# Side-chain replacements in a minibinder against a DUF86 protein

The target is a DUF86 domain-containing protein from Methanocorpusculaceae, possibly one domain of a longer chain. The binding site is a mostly helical surface formed by stretches near the two ends of the sequence.

Target sequence: MSPRKDIQVYLLDILTQIEVIESELPAISREEFMKRALYQNAMIRSIEVIGEAAKNIPDTYKAEHPEIMWKQMAGTRDKLIHGYAAIDLVQIWNILQYDIPSLKIDIQKLMSG

The starting binder has 79 residues and meets this site with two helices.

Starting binder sequence: SMSPEEARARLGEVNRLIAEAEARVRELKAAIYETARELKEADSDETDARFESLKKQLIATFTALGRLRRERRYLESRL

In silico complex, binder last:
């Protein structure tokens, strides 16, 4: 299998988790998100999987697509997995609302090519 | 504009279509992962074409889900 096919599977993992987020997030207000650990944990898990998939994509490929926030995705996953600092729920909410829609568009373009 | 009764009926249909598309997503994901595994073991033109076809179908299904979920939100806002 070509290296491009392996990368496509990782991109699929990212897109799949974006779809999970989009299936649930519109029913969740910001206030509910800040109060309910159930919603927090669900969204954080999806972000963790996105970051893990991003870490598996080769740096040479990432350099070809600098419009995508590869380092941010991997860094967020590392913070969430290791628990070194209190999770910044406002930052998580902003990722979900503003970064995820942009990422979806970019990932779909890469998979269509 | 659509009456509340008509909106509730359409909402039921949209929810059914979303459930069907979500089931299709699960099916397509499973097939893609299986086909990717086969490609790692033995690369072939037939298996490669299958992988590309499944990927296109999944992206189309995600696109349809996006449209359906936007319609669901609109219908819910009218009720």
């Amino acid at each position: 299998m070509s290296p491009r096919k392996d990368i496509q599977v990782y991109l699929l993992d990212i897109l799949t988790q974006i779809e999970v987020i989009e299936s649930e997030l519109p029913a969740i207000s910001r206030e509910e998100f800040m109060k309910r650990a159930l919603y927090q944990n669900a969204m954080i898990r999806s972000i963790e999987v996105i970051g893990e998939a991003a870490k598996n994509i080769p740096d040479t490929y990432k350099a070809e697509h600098p419009e995508i926030m590869w380092k941010q995705m991997a860094g967020t996953r590392d913070k969430l997995i290791h628990g070194y600092a209190a999770i910044d729920l406002v930052q998580i909410w902003n990722i979900l609302q503003y970064d995820i829609p942009s990422l979806k568009i970019d990932i779909q373009k890469l998979m269509s090519g | 504009s659509m009456s509340p009764e008509e909106a509730r009926a359409r909402l039921g249909e949209v929810n059914r279509l979303i459930a069907e598309a979500e089931a299709r997503v699960r099916e397509l994901k499973a097939a893609i992962y299986e086909t990717a595994r086969e490609l790692k073991e033995a690369d072939s033109d037939e298996t490669d074409a299958r992988f590309e076809s499944l990927k296109k179908q999944l992206i189309a299904t995600f696109t349809a889900l996006g449209r359906l979920r936007r319609e669901r939100r609109y219908l819910e806002s009218r009720l």

All structures and outcomes here are computed rather than measured, with each effect inferred by comparing how predicted interfaces rate. Each trial makes a replacement in the running best, which at first is the starting binder.

## Trial 1: E22K

Is E22K a predicted upgrade over the running best for binding? No, it's a sideways move. E22, on the binder's first helix, has no steady contact with the target, and lysine only grazes target E19 and S23. A positive charge might suit the acidic E19, but no salt bridge forms. The starting binder remains the running best.

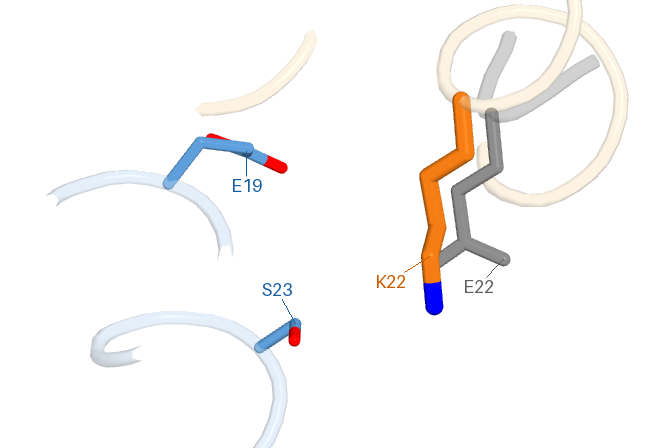
E22K near target E19 and S23, with the old side chain in gray, the new one in orange and target residues in blue. In every panel, a dashed line is a polar contact in that particular model; the text follows the consensus of the predictions, so the two can differ.

## Trial 2: E22V

Is the binder expected to bind the target better with E22V? No, about the same. Like the glutamate, valine makes no lasting contact. Acidic, basic and nonpolar side chains fare alike here, suggesting that this position lies outside the working interface. E22 stays.

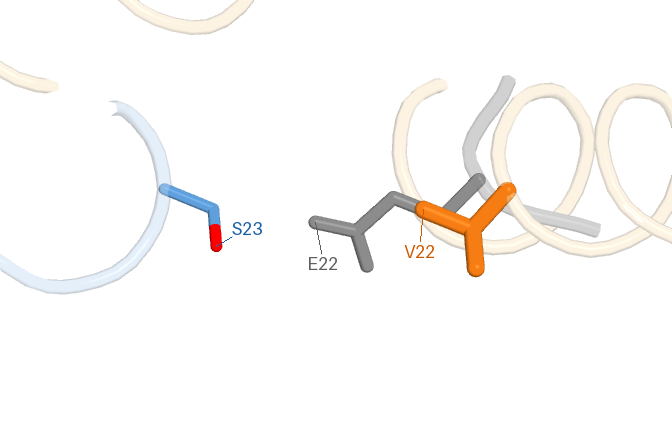
E22V, shown with target S23.

## Trial 3: A36H

Is the A36H variant predicted to be worse at binding than the running best? No, it is better. A36, on the first helix, only brushes target M1 and V9. Histidine packs against M1, K5, D6 and V9 and hydrogen-bonds to D6. Its ring probably fills unused space while offering the aspartate a polar partner, outweighing the loss of a backbone hydrogen bond between binder L39 and target M1. A36H is carried forward.

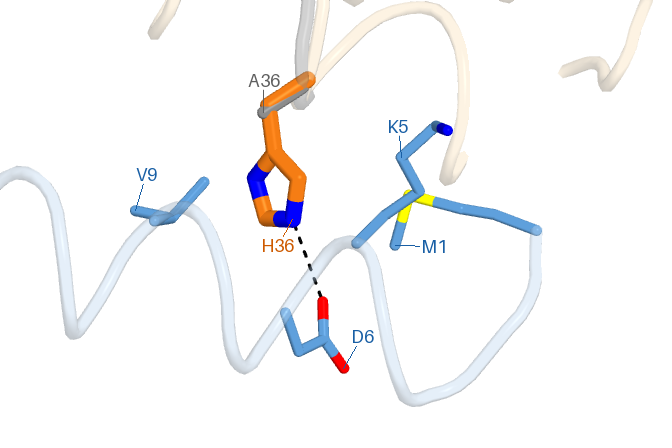
A36H among target M1, K5, D6 and V9.

## Trial 4: E22K

With H36 in place, is E22K a modelled upgrade for binding? No, it's a sideways move. Lysine again trades no steady contact for a glancing touch on target E19 and S23, apparently too little to matter. The running best keeps E22.

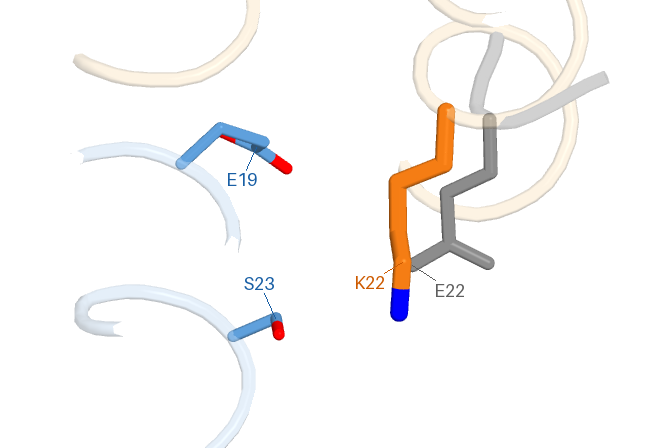
E22K beside target E19 and S23.

## Trial 5: H36I

Does the binder bind better with H36I, according to the prediction? No, worse. Isoleucine still packs against target M1 and V9, but loses K5 and D6, and its hydrocarbon side chain cannot supply the hydrogen bond. Binder F51 also loses its packing on V9, and binder E52 its salt bridge to K5. Nonpolar bulk alone seems a poor substitute for histidine, which is retained.

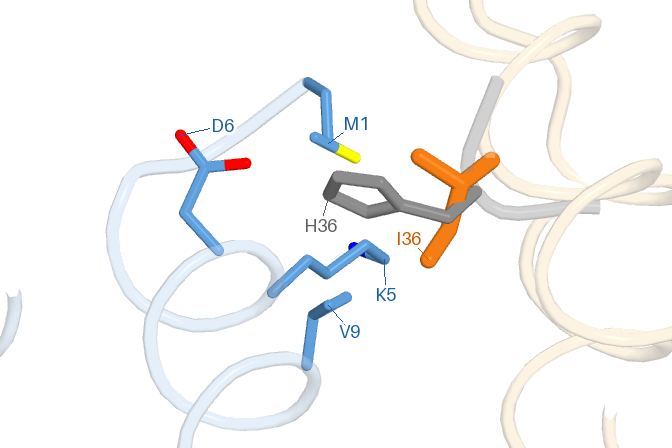
H36I with target M1, K5, D6 and V9.

## Trial 6: F62Y

Is the F62Y variant computed to bind worse than the running best? No, it is better. On the binder's second helix, both rings pack against target L15 and E19, and the added hydroxyl makes no hydrogen bond to the target. Elsewhere, binder K29 shifts from target T16 to L12, binder K55 gains packing on Q8, and binder L58 leaves L12. These small rearrangements do not clearly explain the gain. F62Y joins the running best.

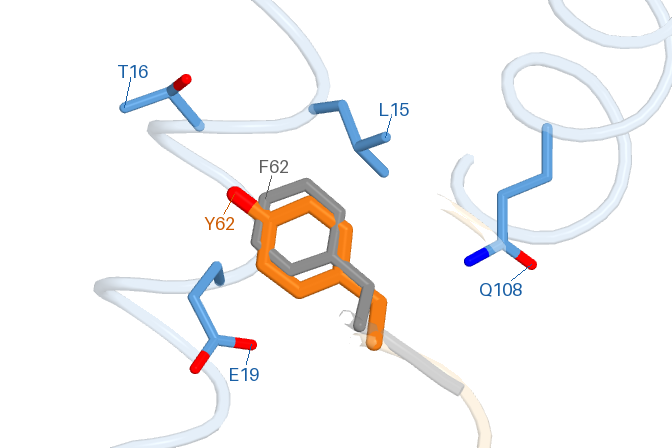
F62Y near target L15, T16, E19 and Q108.

## Trial 7: T63I

Is T63I an upgrade in predicted binding? No, it's a sideways move. T63, on the second helix, has no steady partner, and isoleucine makes only faint contact with target Q108, while binder R73 loses its packing on target P26. The added hydrocarbon seems to find little to cover, and T63 stays.

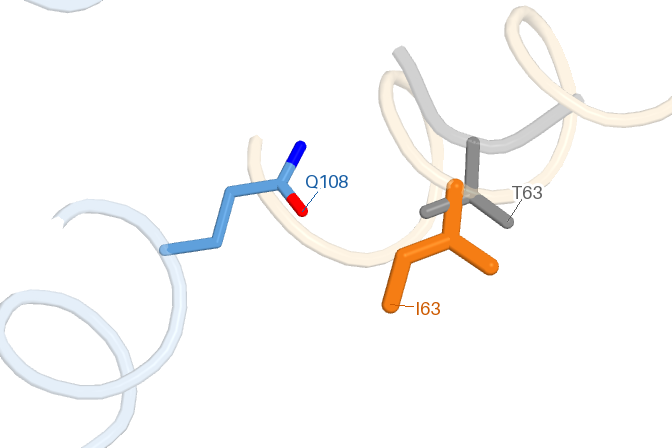
T63I next to target Q108.

## Trial 8: F51Q

Is the binder predicted to bind better with F51Q? No, far worse. F51, on the second helix, packs against target K5 and Q8, whose side chains offer hydrocarbon stems beneath their polar tips. With glutamine, the binder cannot be placed reliably on the target, so there are no new contacts to interpret. Losing the broad nonpolar ring is a plausible cause, and F51 is kept.

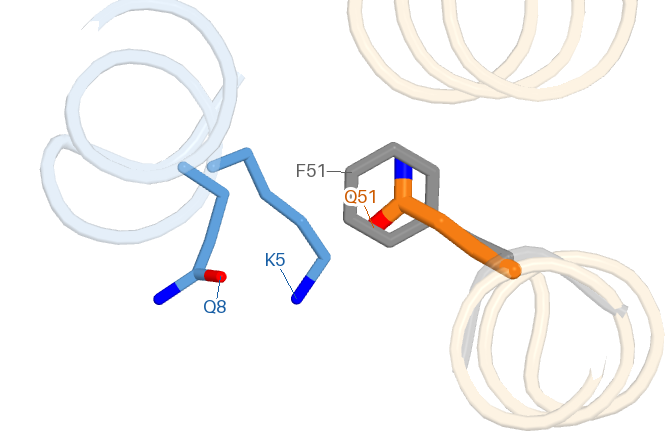
F51Q with target K5 and Q8.

## Trial 9: F51V

Is the F51V variant expected to be worse at binding than the running best? Yes, much worse. Valine is nonpolar but much shorter than phenylalanine, and may be unable to reproduce its packing on target K5 and Q8. The binding arrangement again becomes uncertain, so polarity is unlikely to be the whole problem with glutamine. F51 remains.

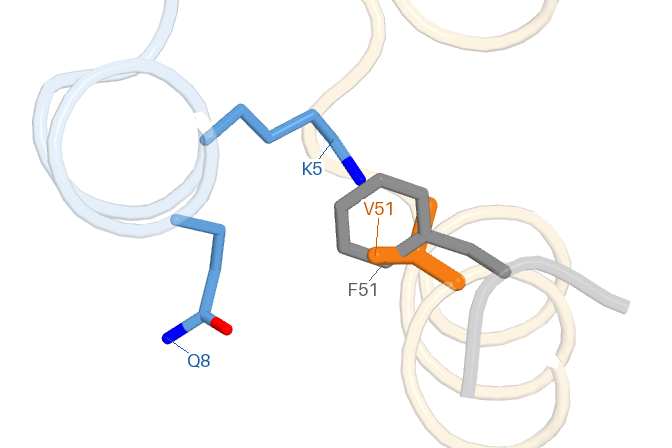
F51V beside target K5 and Q8.

## Trial 10: F51M

Is F51M a computed upgrade for binding? No, it's a large downgrade. Methionine is long and nonpolar, yet it too leaves no trustworthy model of the complex. Together, the three replacements suggest that the flat, rigid ring matters, whether for packing on target K5 and Q8 or for supporting the binder's own helices. The running best keeps phenylalanine.

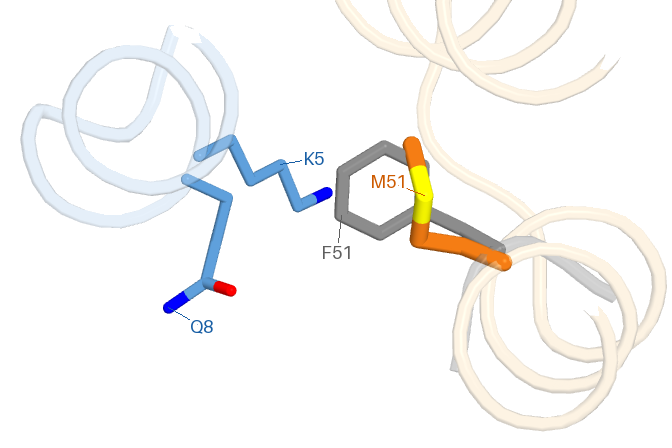
F51M near target K5 and Q8.

## Trial 11: I59Y

Is the binder modelled to bind better with I59Y? No, about the same. I59, on the second helix, packs against target Q108, M111 and S112, whereas tyrosine keeps only S112.

Binder K29 gains a hydrogen bond to target T16 and a salt bridge to E19, and binder Y62 also hydrogen-bonds to E19. In exchange, binder K55 loses its hydrogen bond to the M111 backbone, R69 its salt bridge to E19, and R73 its packing on P26. Gains and losses appear to cancel, and I59 stays.

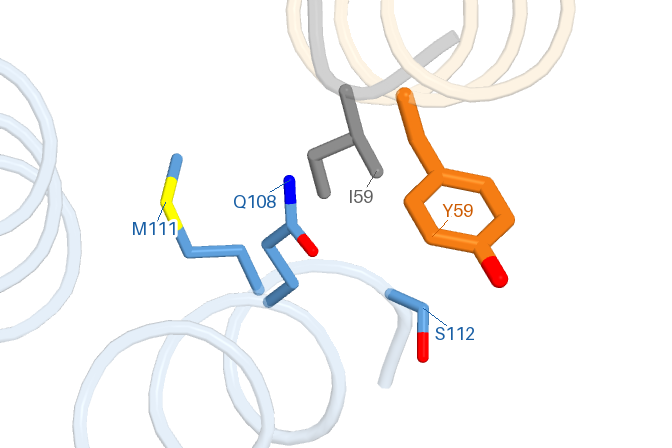
I59Y with target Q108, M111 and S112.

## Trial 12: L39I

Is the L39I variant worse in predicted binding than the running best? No, it is equivalent. L39, on the first helix, packs against target M1 and K5, and its isomer isoleucine keeps only K5. The M1 contact seems dispensable at this position, perhaps because binder H36 and K40 also reach that residue. L39 is retained.

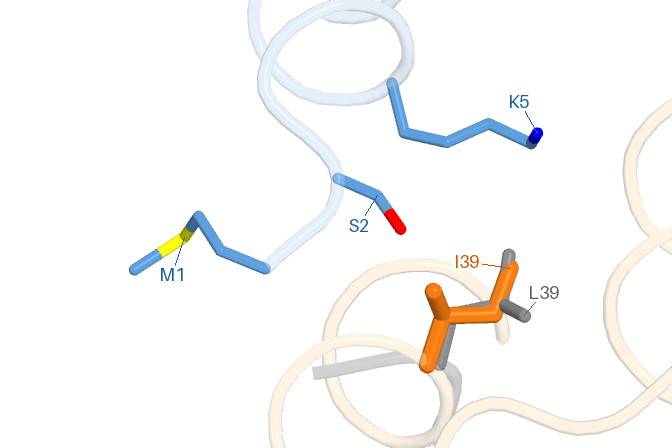
L39I near target M1, S2 and K5.

## Trial 13: K40P

Is K40P expected to be an upgrade for binding? No, it's a steep downgrade. K40, on the first helix, packs against target M1, which proline hardly reaches. Binder E52 also loses its salt bridge to target K5, and binder K55 its packing on Q8. Proline lacks the backbone NH used in helical hydrogen bonds, so a disturbed helix may matter more than the weakened M1 contact. K40 stays.

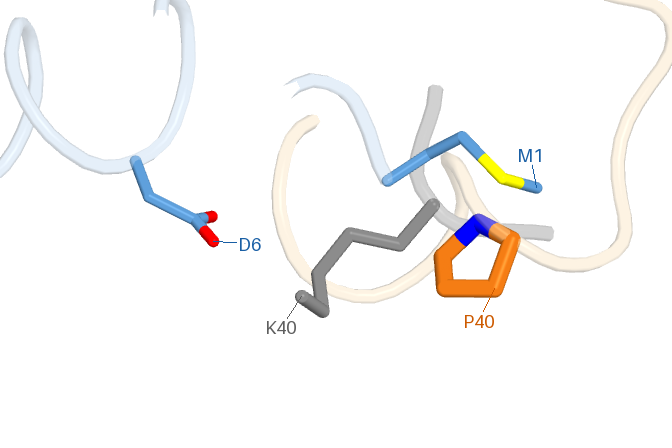
K40P with target M1 and D6.

## Trial 14: I32S

Does the prediction have the binder binding better with I32S? No, far worse. I32, on the first helix, makes a hydrophobic contact with target L12. With serine, no reliable bound position emerges. A small polar side chain probably leaves the leucine poorly covered, and may also loosen the binder's own packing. I32 is kept.

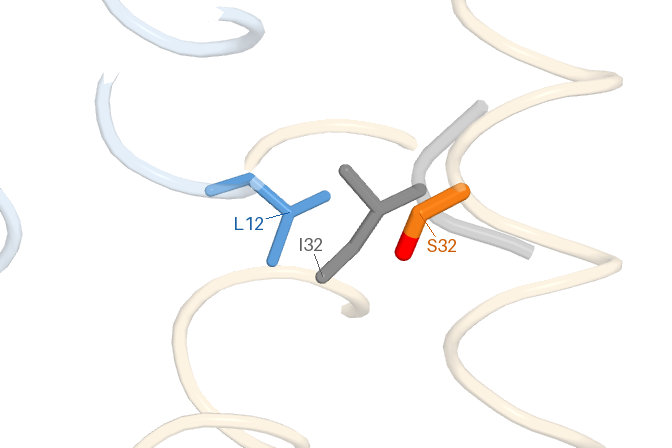
I32S beside target L12.

## Trial 15: H36I

Now that Y62 is present, is the H36I variant predicted to bind worse than the running best? Yes, far worse. Histidine packs against target M1, K5 and V9 and hydrogen-bonds to D6, while isoleucine holds only V9. Along the same helix, binder K29 and I32 lose target L12, and binder Y33 loses V9. H36 seems to help seat this whole stretch, and it stays.

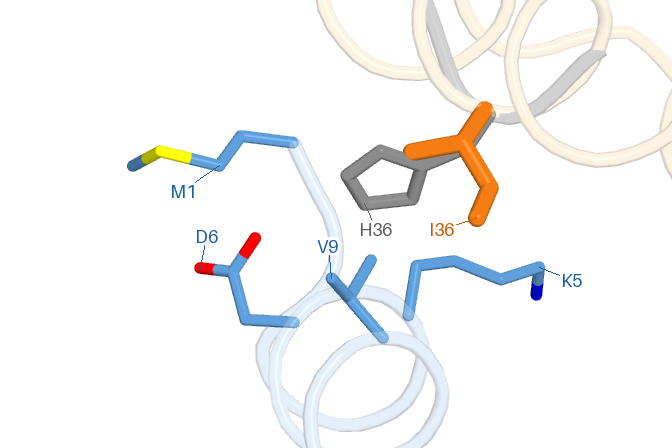
H36I among target M1, K5, D6 and V9.

## Trial 16: Y33K

Is Y33K an upgrade in modelled binding? No, it's a large downgrade. Y33, on the first helix, packs against target V9 and L12 and hydrogen-bonds to D13. Lysine keeps V9 and forms a salt bridge with D13, but loses L12. An exposed charge pair competes with water, and apparently cannot make up for a ring that covers nonpolar surface while its hydroxyl reaches the aspartate. Y33 remains.

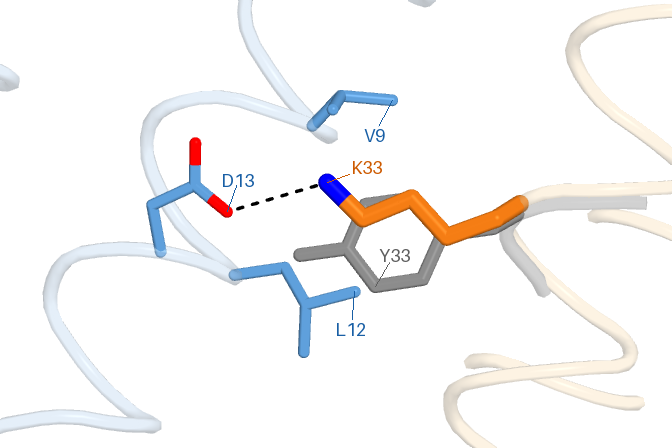
Y33K with target V9, L12 and D13.

## Trial 17: Y62T

Is the binder computed to bind better with Y62T? No, about the same. Threonine gives up tyrosine's packing on target L15 but keeps E19, and adds a hydrogen bond to Q108 and a backbone hydrogen bond with K104. Binder L58 now packs on L15, and binder K29 on T16. These contacts may compensate, so a ring does not appear essential here. The running best keeps Y62.

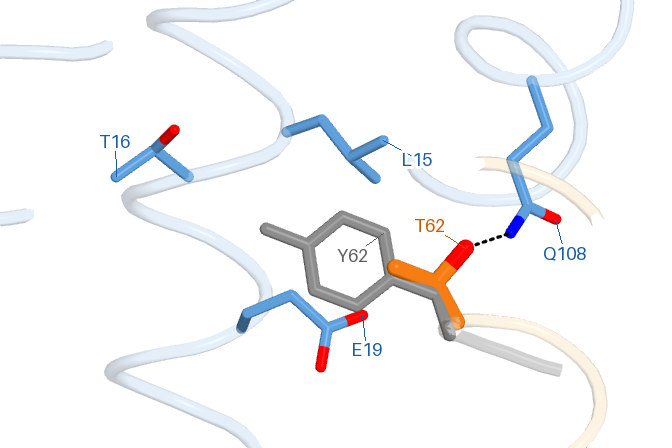
Y62T near target L15, T16, E19 and Q108.

## Trial 18: K29S

Is the K29S variant predicted to be worse at binding than the running best? No, it is far better. K29, on the first helix, packs against target L12, while serine only skims L12 and T16. Binder R73 also loses target P26, and binder E22 comes close to the like-charged target E19. The contacts do not explain the gain. One possibility is that removing a long, flexible side chain lets the helices settle together more easily. K29S is carried forward.

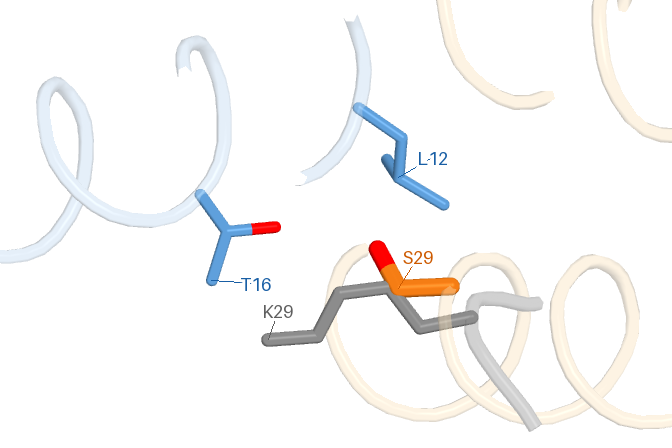
K29S beside target L12 and T16.

## Trial 19: S29Q

Is S29Q a predicted upgrade over the running best for binding? No, it's a major downgrade. In place of serine's light touch on target L12 and T16, glutamine packs against T16 and hydrogen-bonds to it. Both lysine and glutamine thus make more contact yet fare much worse than serine, suggesting that this spot prefers a short side chain. S29 stays.

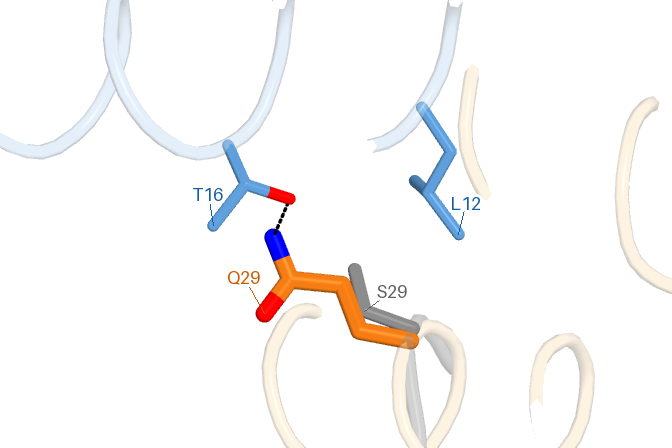
S29Q with target L12 and T16.

## The design with K29S/A36H/F62Y

The best design overall carries K29S/A36H/F62Y. It is predicted to bind far better than the starting binder, and its interface is modelled with confidence.

Final binder sequence: SMSPEEARARLGEVNRLIAEAEARVRELSAAIYETHRELKEADSDETDARFESLKKQLIATYTALGRLRRERRYLESRL

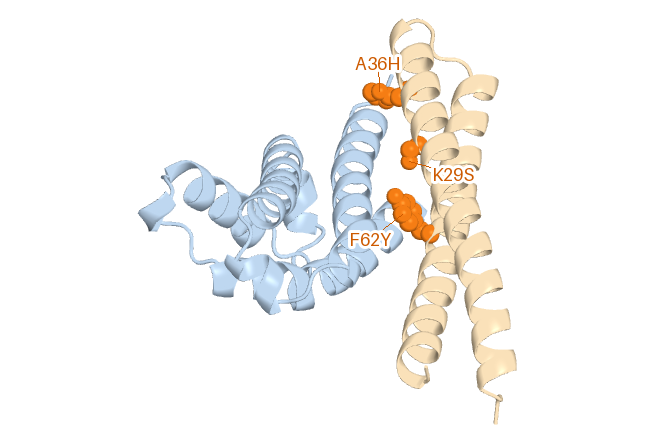
The final complex, with the target in pale blue, the binder in pale orange and the side chains that differ from the start as orange spheres.

## What this target wants from a binder

The predictions favor a binder that covers the target's helical face from K5 to D13 with well-fitted side chains. On the binder, that means a nonpolar I32 against target L12, the F51 ring against K5, Q8 and V9, and two rings that combine packing with a hydrogen bond to an aspartate: Y33 to D13 and H36 to D6. Binder position 29, facing target L12 and T16, does best with the small serine. At position 62, near target E19, tyrosine is favored over phenylalanine, and threonine does about as well as tyrosine.

Around this core, binder D48 and E52 pair with target K5, binder K55 hydrogen-bonds to Q8 and the M111 backbone, and binder R69 pairs with target E19 and E22. None of these binder residues is replaced, so their importance is untested. Binder positions 22, 39, 59 and 63 tolerate the replacements tried without benefiting from them.

The predictions argue against long side chains at binder position 29, serine at 32, lysine at 33, isoleucine at 36, proline at 40 and loss of the ring at 51. A new hydrogen bond or salt bridge is not enough on its own: the side chain that makes it also has to suit the space.